Designing a minibinder against a YdhG-like protein

A phenylalanine sat in a loop of the target, a YdhG-like domain-containing protein from Bacteroidota. The site also took in hydrophobic strand residues and a loop bearing two arginines. All structures and outcomes here were computed, and none was measured in an experiment.

Target sequence: MPTNLESFYIQQDEPLRSYFISLRDIILQHDKDITNAWKFNMPFFLYKGKMFCYIWTHKKRQQPFIGFSEGKRMEHPGLTFENRSRIKIMILDAGKELPVNTIKQVLDMAIELVKRDL

Starting minibinder, 89 residues: MKTKEEYKEKAEELEEKLEEIGERSGKSEKIDELLEKMPPEEAAIAILILADRGRIEVDEANVYLADLDPEFEGVEYWRKKFGLPPLEQ

Computed backbone of the complex, before any changes:
Amino acid sequence: MPTNLESFYIQQDEPLRSYFISLRDIILQHDKDITNAWKFNMPFFLYKGKMFCYIWTHKKRQQPFIGFSEGKRMEHPGLTFENRSRIKIMILDAGKELPVNTIKQVLDMAIELVKRDL
Amino acid sequence: MKTKEEYKEKAEELEEKLEEIGERSGKSEKIDELLEKMPPEEAAIAILILADRGRIEVDEANVYLADLDPEFEGVEYWRKKFGLPPLEQ
């Protein structure tokens, strides 16, 4: 039987399914110490065992987003709080190309914070 | 150690205290300060209450719970442990 993590990816309808798989691959390939796990009912990404971001579907917009757990410590024009106080999210558009360079910039920022806290 | 009934009673006490603070705060900073001063079990209950009231998003609640105890499975685990109702979407 597939795990909850595997089910998250394979049970999405297109175009979200391919988009989330591509997004996962971009995040995992960014650093060899990044892993993907099903924790707290979401697909979290961990750097050396420390959770730093996750991916989900924005309920109102019906678009993918990346949530950053230390968002209040990060400043980037691609990140917004919306209704959150700690987390910032990067809202994406599954109908467009992944903004790979922007995602990598923000991943670098998030991982640097994890490194400082380790 | 504590029964689900005892956790439910604690949650009711916290709901009363948090309702007044949540209405007056409006700022996430005060929520962070409040949670910082609680023992981990009370902080987890408070996080779940805030999420149930829509004062924080469920994904944000999951992050706070992950900080409290990174070995546990998240909102559903804590909710069941404390005997709290399912969170609304």

The binder initially made most of its contacts through helix 4, which met that phenylalanine, Phe40, the target's strand residues Met42, Phe44 and Tyr54, and its basic loop around Arg84 and Arg86. Each variant was built on the best design so far.

The first variant combined E60S and N62E in helix 4, and predicted affinity fell steeply. Binder Glu60 had hydrogen-bonded to the target backbone from Ser85 to Ile87, and binder Asn62 to that of Phe40. The variant could not be placed reliably, so its contacts were unknown.

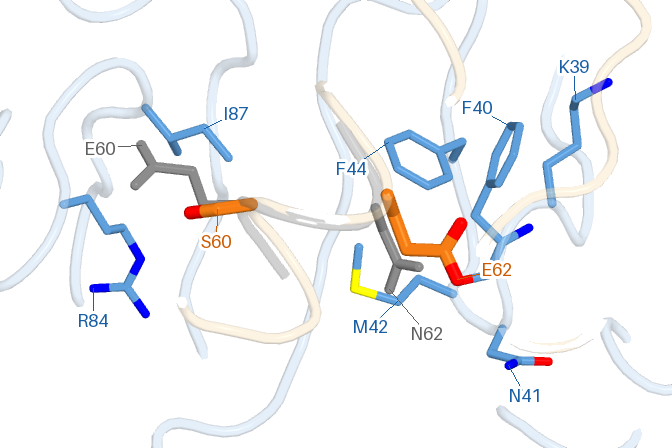
E60S and N62E laid onto the earlier pose near target Phe40, Met42, Arg84 and Ile87, with old side chains gray, new ones orange and target residues blue. Throughout, dashed lines are the polar contacts of just the one model drawn; a bond that most other predictions lack is treated as absent in the text.

With D59A, Y64F, D67N and E71Y, predicted binding was far weaker. Binder Asp59 and Asp67 had formed salt bridges with target Arg84 and Arg86, respectively. Removing both charges was a plausible cause, though no dependable pose emerged.

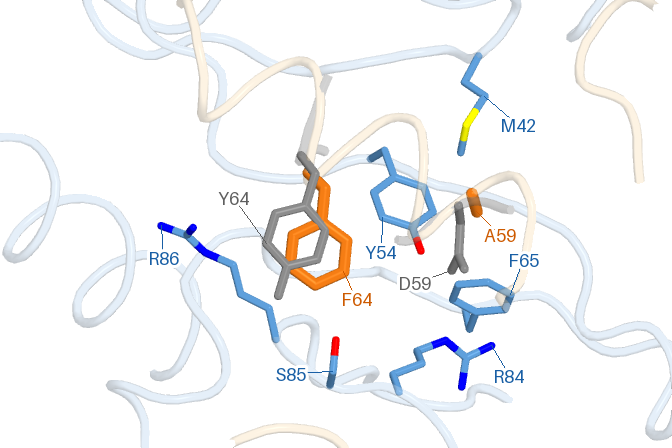
D59A and Y64F with target Met42, Tyr54, Arg84 and Arg86.

N62A and F72E improved the modelled interface and were carried forward. Binder Ala62 gave up the asparagine's hydrogen bond and lay against target Met42 and Phe44, nonpolar neighbours suited to a methyl group. In helix 5, binder Glu72 rested on target Phe40, which the old ring had only grazed. Either replacement could have supplied the gain.

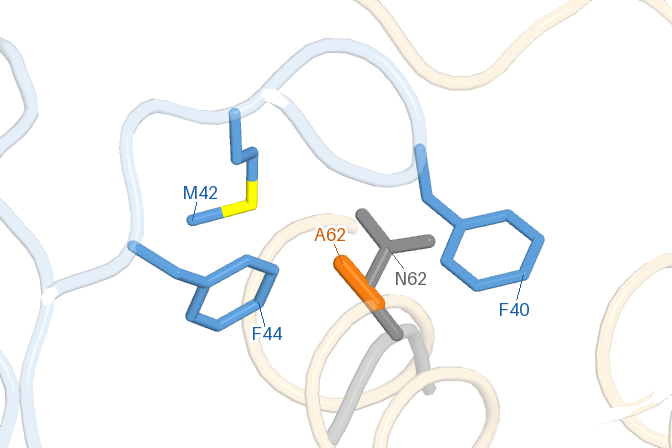
N62A with target Phe40, Met42 and Phe44.

K27Q, E60Q, A62V and L87V came next, and predicted affinity fell sharply. Binder Gln60 still bonded to target Ser85, but no longer to the backbone of Arg86 and Ile87. A neutral amide may suit a run of backbone NH groups less well than a carboxylate. The binder's tail also lost its hydrogen bond to target Asn41.

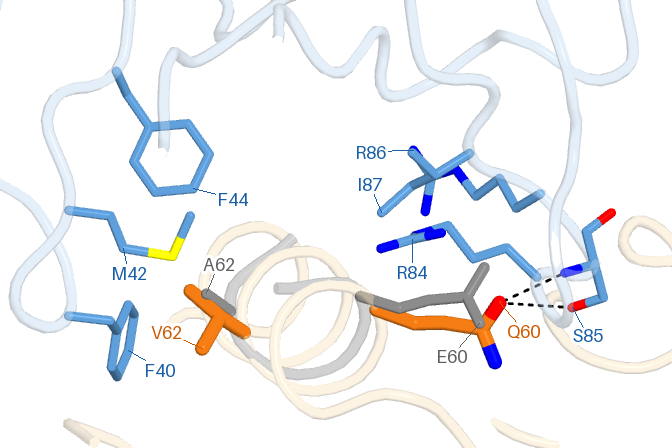
E60Q and A62V with target Met42, Phe44 and the Arg84 to Ile87 loop.

After D32E, A51L, A66F and P70I, predicted binding was stronger, and all four were kept. The longer binder Glu32, in helix 2, formed salt bridges with target Lys72 and Arg86. Binder Phe66 spread across target Lys39, Phe44 and Met51, where alanine had met only Phe44, probably burying more nonpolar surface. The backbone of binder Ile70 bonded to target Lys39, while binder Leu51 made no lasting contact.

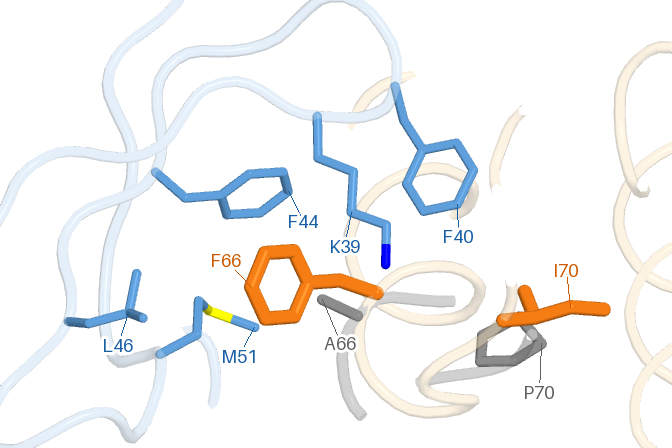
A66F and P70I with target Lys39, Phe40, Phe44 and Met51.

The pair E57S and L65P made the modelled interface deteriorate badly. Binder Glu57 had leaned on target Arg84, and binder Leu65 on target Phe40. No trustworthy pose remained, perhaps because proline, which lacks a backbone NH, disrupted helix 4.

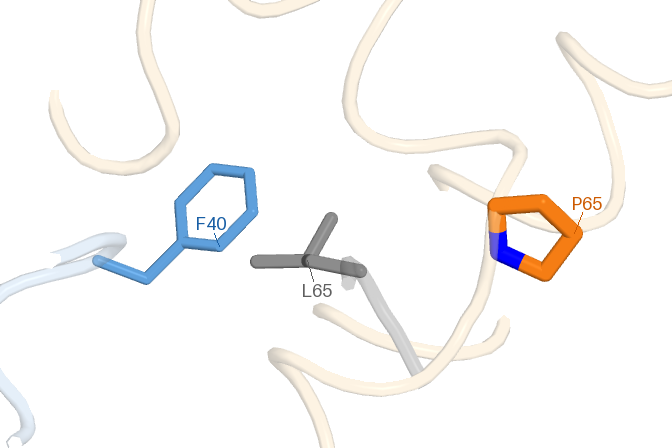
L65P laid onto the earlier pose beside target Phe40.

For K27E, V58A, Y64V and F66L, predicted affinity fell. Binder Val64 could not supply the tyrosine's hydrogen bond to target Ser85, and binder Ile70 lost its bond to target Lys39. Binder Leu66 retained the ring's partners, so the contacts did not establish a need for an aromatic residue there.

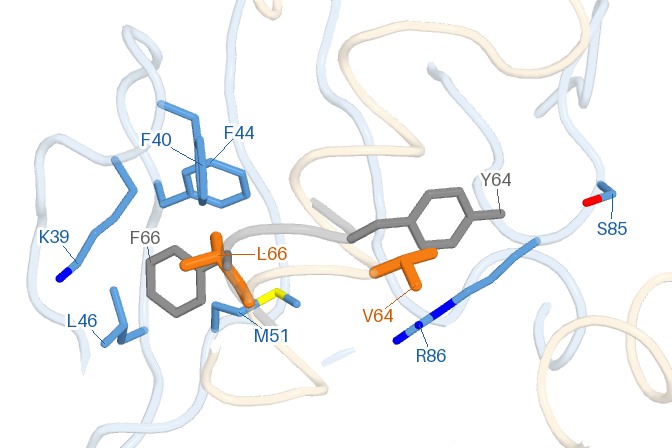
F66L and Y64V with target Lys39, Phe44, Met51, Ser85 and Arg86.

E60R with E72W left predicted binding much weaker. Binder Arg60 lost hold of target Ser85 and Ile87 and put a positive charge beside target Arg84, where repulsion was likely. Binder Trp72 still touched target Phe40 but no longer bonded to its backbone.

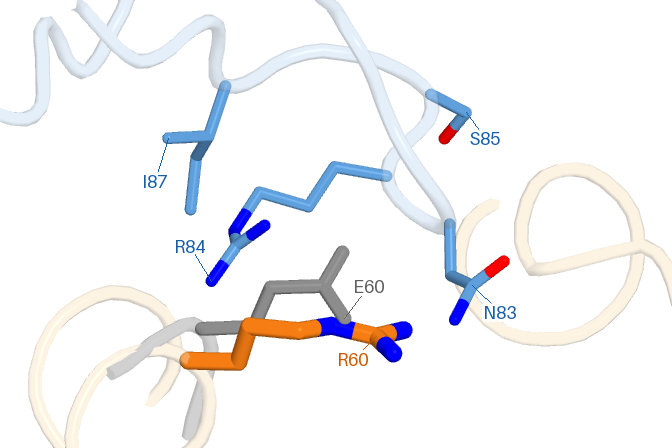
E60R with target Arg84, Ser85 and Ile87.

When I31F, E32H, E57K and D67S were combined, the modelled interface deteriorated greatly. Binder His32 and Ser67 lacked the salt bridges that the acids had made to target Arg86, and binder Lys57 left target Arg84. Stripping three acids probably spoiled the charge match with this basic surface.

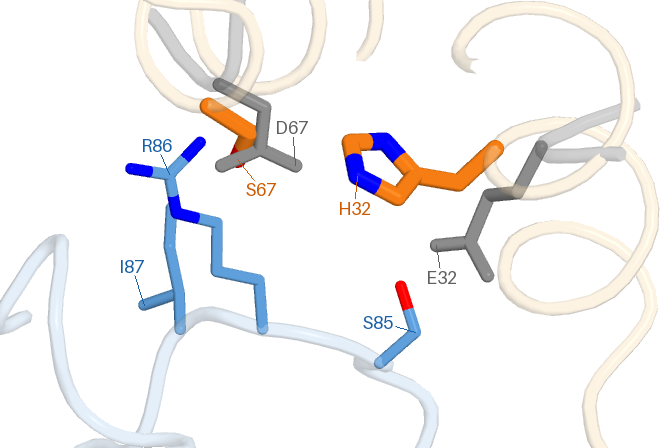
E32H and D67S near target Ser85, Arg86 and Ile87, with the old binder laid onto the new pose.

R24M, E60N, D69E and E72L brought a large fall in predicted affinity. The shorter binder Asn60 bonded to target Arg84 instead of the Ser85 backbone, and binder Leu72 lost the bond to target Phe40. Every variant altering binder Glu60 had fared poorly, suggesting that both reach and charge mattered, although none changed it alone.

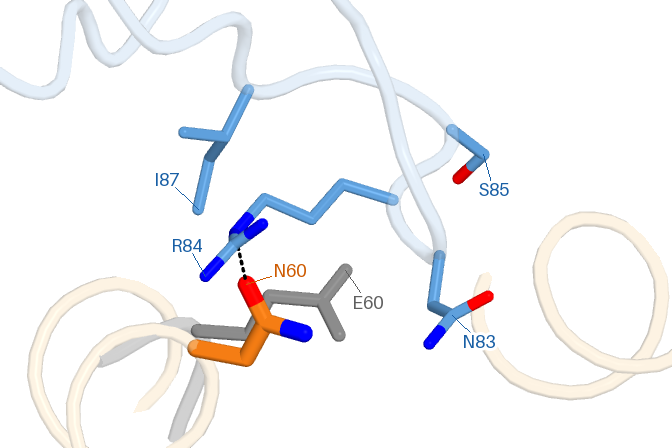
E60N with target Arg84, Ser85 and Ile87.

With S28T and Y64F, predicted binding was essentially unchanged, and neither was adopted. Binder Phe64 lost the hydrogen bond to target Ser85, while Thr28, in a binder loop, gained bonds to that serine. One change may have offset the other, or the tyrosine hydroxyl may have mattered little.

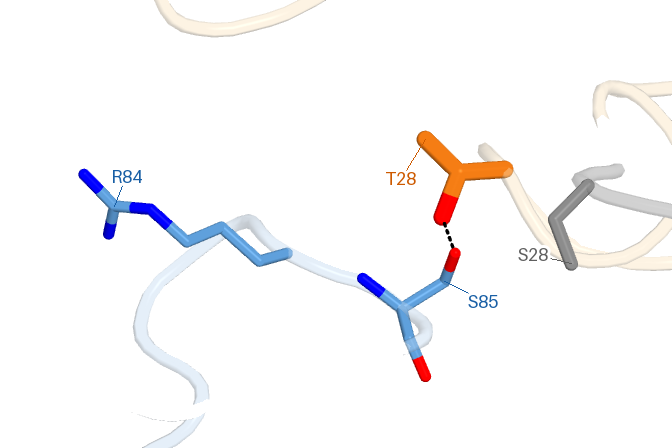
S28T near target Arg84 and Ser85, with the old binder laid onto the new pose.

E32D and V63Q lowered predicted affinity. Binder Asp32 reached target Arg86 but not Lys72. Binder Gln63 gained a hydrogen bond to target Ser69 but abandoned target Phe44 and Tyr54, whose rings probably suited the nonpolar valine better.

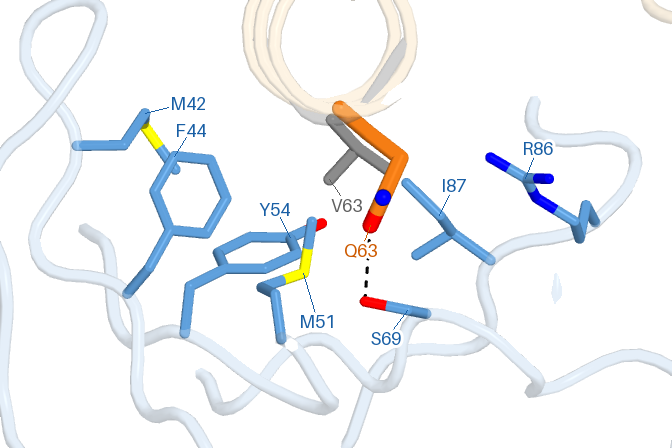
V63Q with target Phe44, Met51, Tyr54, Ser69 and Ile87.

Following E57L and W78F, predicted affinity rose, making this the best design so far. In the loop before helix 4, binder Leu57 lay against target Arg84 as the glutamate had; an arginine's hydrocarbon stem can accommodate a nonpolar partner. Nearby, binder Val58 and Asp59 gained contact with target Trp56. Binder Phe78 had no persistent target contact, though an indirect contribution remained possible.

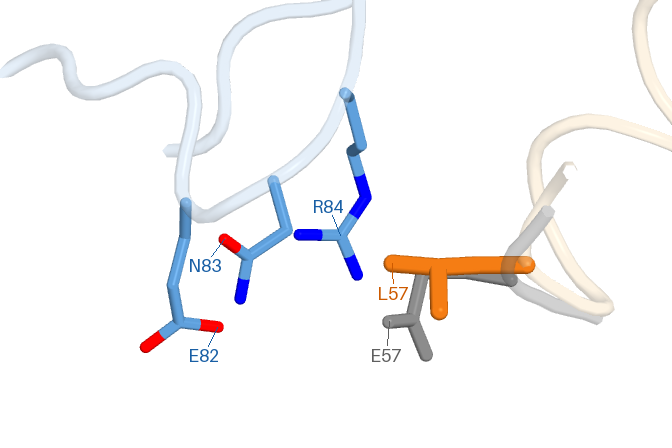
E57L with target Glu82, Asn83 and Arg84.

Pairing E32D with E72T weakened predicted binding. This time binder Asp32 held target Lys72 and lost Arg86, again suggesting that aspartate was too short to bridge both. Binder Thr72 stayed against target Lys39 and Phe40 but lost the hydrogen bond to the latter's backbone.

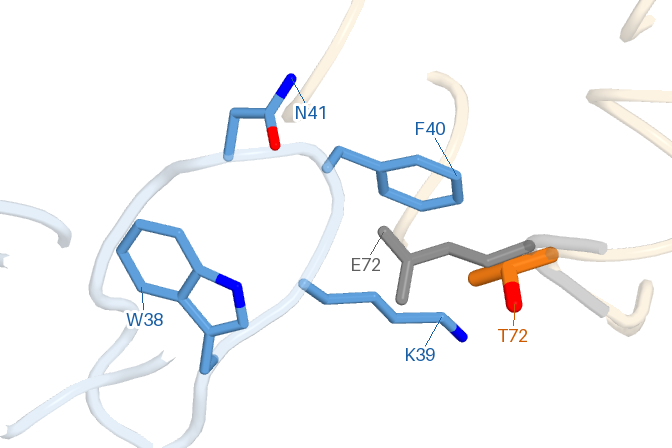
E72T with target Lys39, Phe40 and Asn41.

Under L65T and D69P, the modelled interface deteriorated severely. Binder Thr65, smaller and more polar than leucine, only brushed target Phe40. Helix 4 also lost contacts with target Met42 and Phe44, so the threonine or the loop proline may have shifted it.

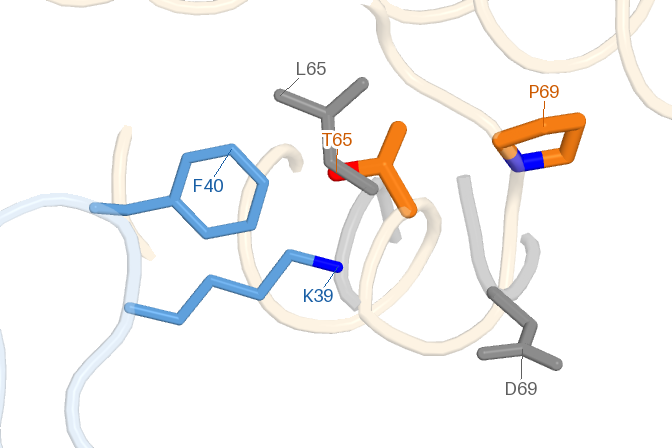
L65T and D69P with target Lys39 and Phe40.

A variant carrying E20R, A62E, E72D and Q89R had far weaker predicted binding. At the binder's C-terminus, Arg89 still met target Trp56 but lost the glutamine's hydrogen bonds to target Thr57 and Lys59. Binder Glu62 placed a charge against target Phe40 and Met42, probably a poor match, while binder Asp72 preserved the earlier contacts.

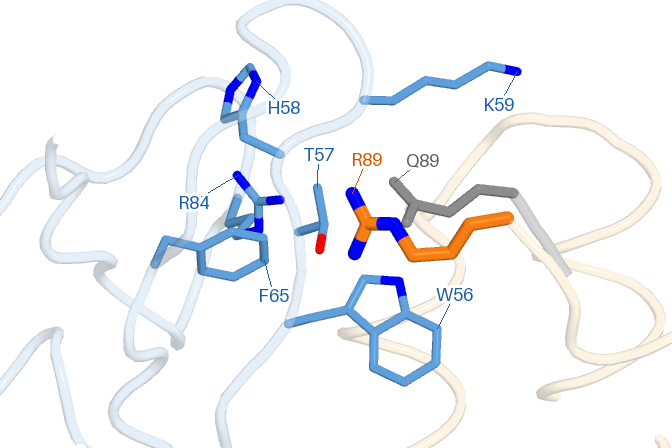
Q89R with target Trp56, Thr57 and Lys59.

The best design overall carried D32E, A51L, E57L, N62A, A66F, P70I, F72E and W78F. Its interface was modelled with confidence, and its predicted binding was far stronger than that of the starting design.

Final sequence: MKTKEEYKEKAEELEEKLEEIGERSGKSEKIEELLEKMPPEEAAIAILILLDRGRILVDEAAVYLFDLDIEEEGVEYFRKKFGLPPLEQ

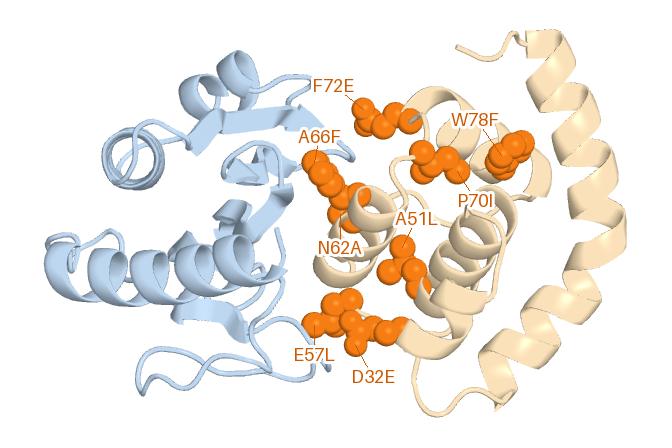
The whole final complex, with the target pale blue, the binder pale orange and side chains that differ from the start as orange spheres.

Since replacements always came in groups, the preferences of single positions remained inferences. Facing the target's basic surface, the predictions favored binder acids: Glu60 for the loop backbone, Asp59 and Asp67 for the arginines, and Glu32 to span target Lys72 and Arg86. Leucine at binder position 57 also fitted beside target Arg84.

Over the target's strands and Phe40, they favored a nonpolar face on binder helix 4, made of small Ala62, Val63, Leu65 and bulky Phe66. Binder Glu72 and Gln89 added hydrogen bonds to the target backbone. The predictions argued against removing or reversing the acids that engaged the basic loop, shortening binder Glu32, putting charged or polar side chains on the nonpolar face, and placing proline in or just after helix 4.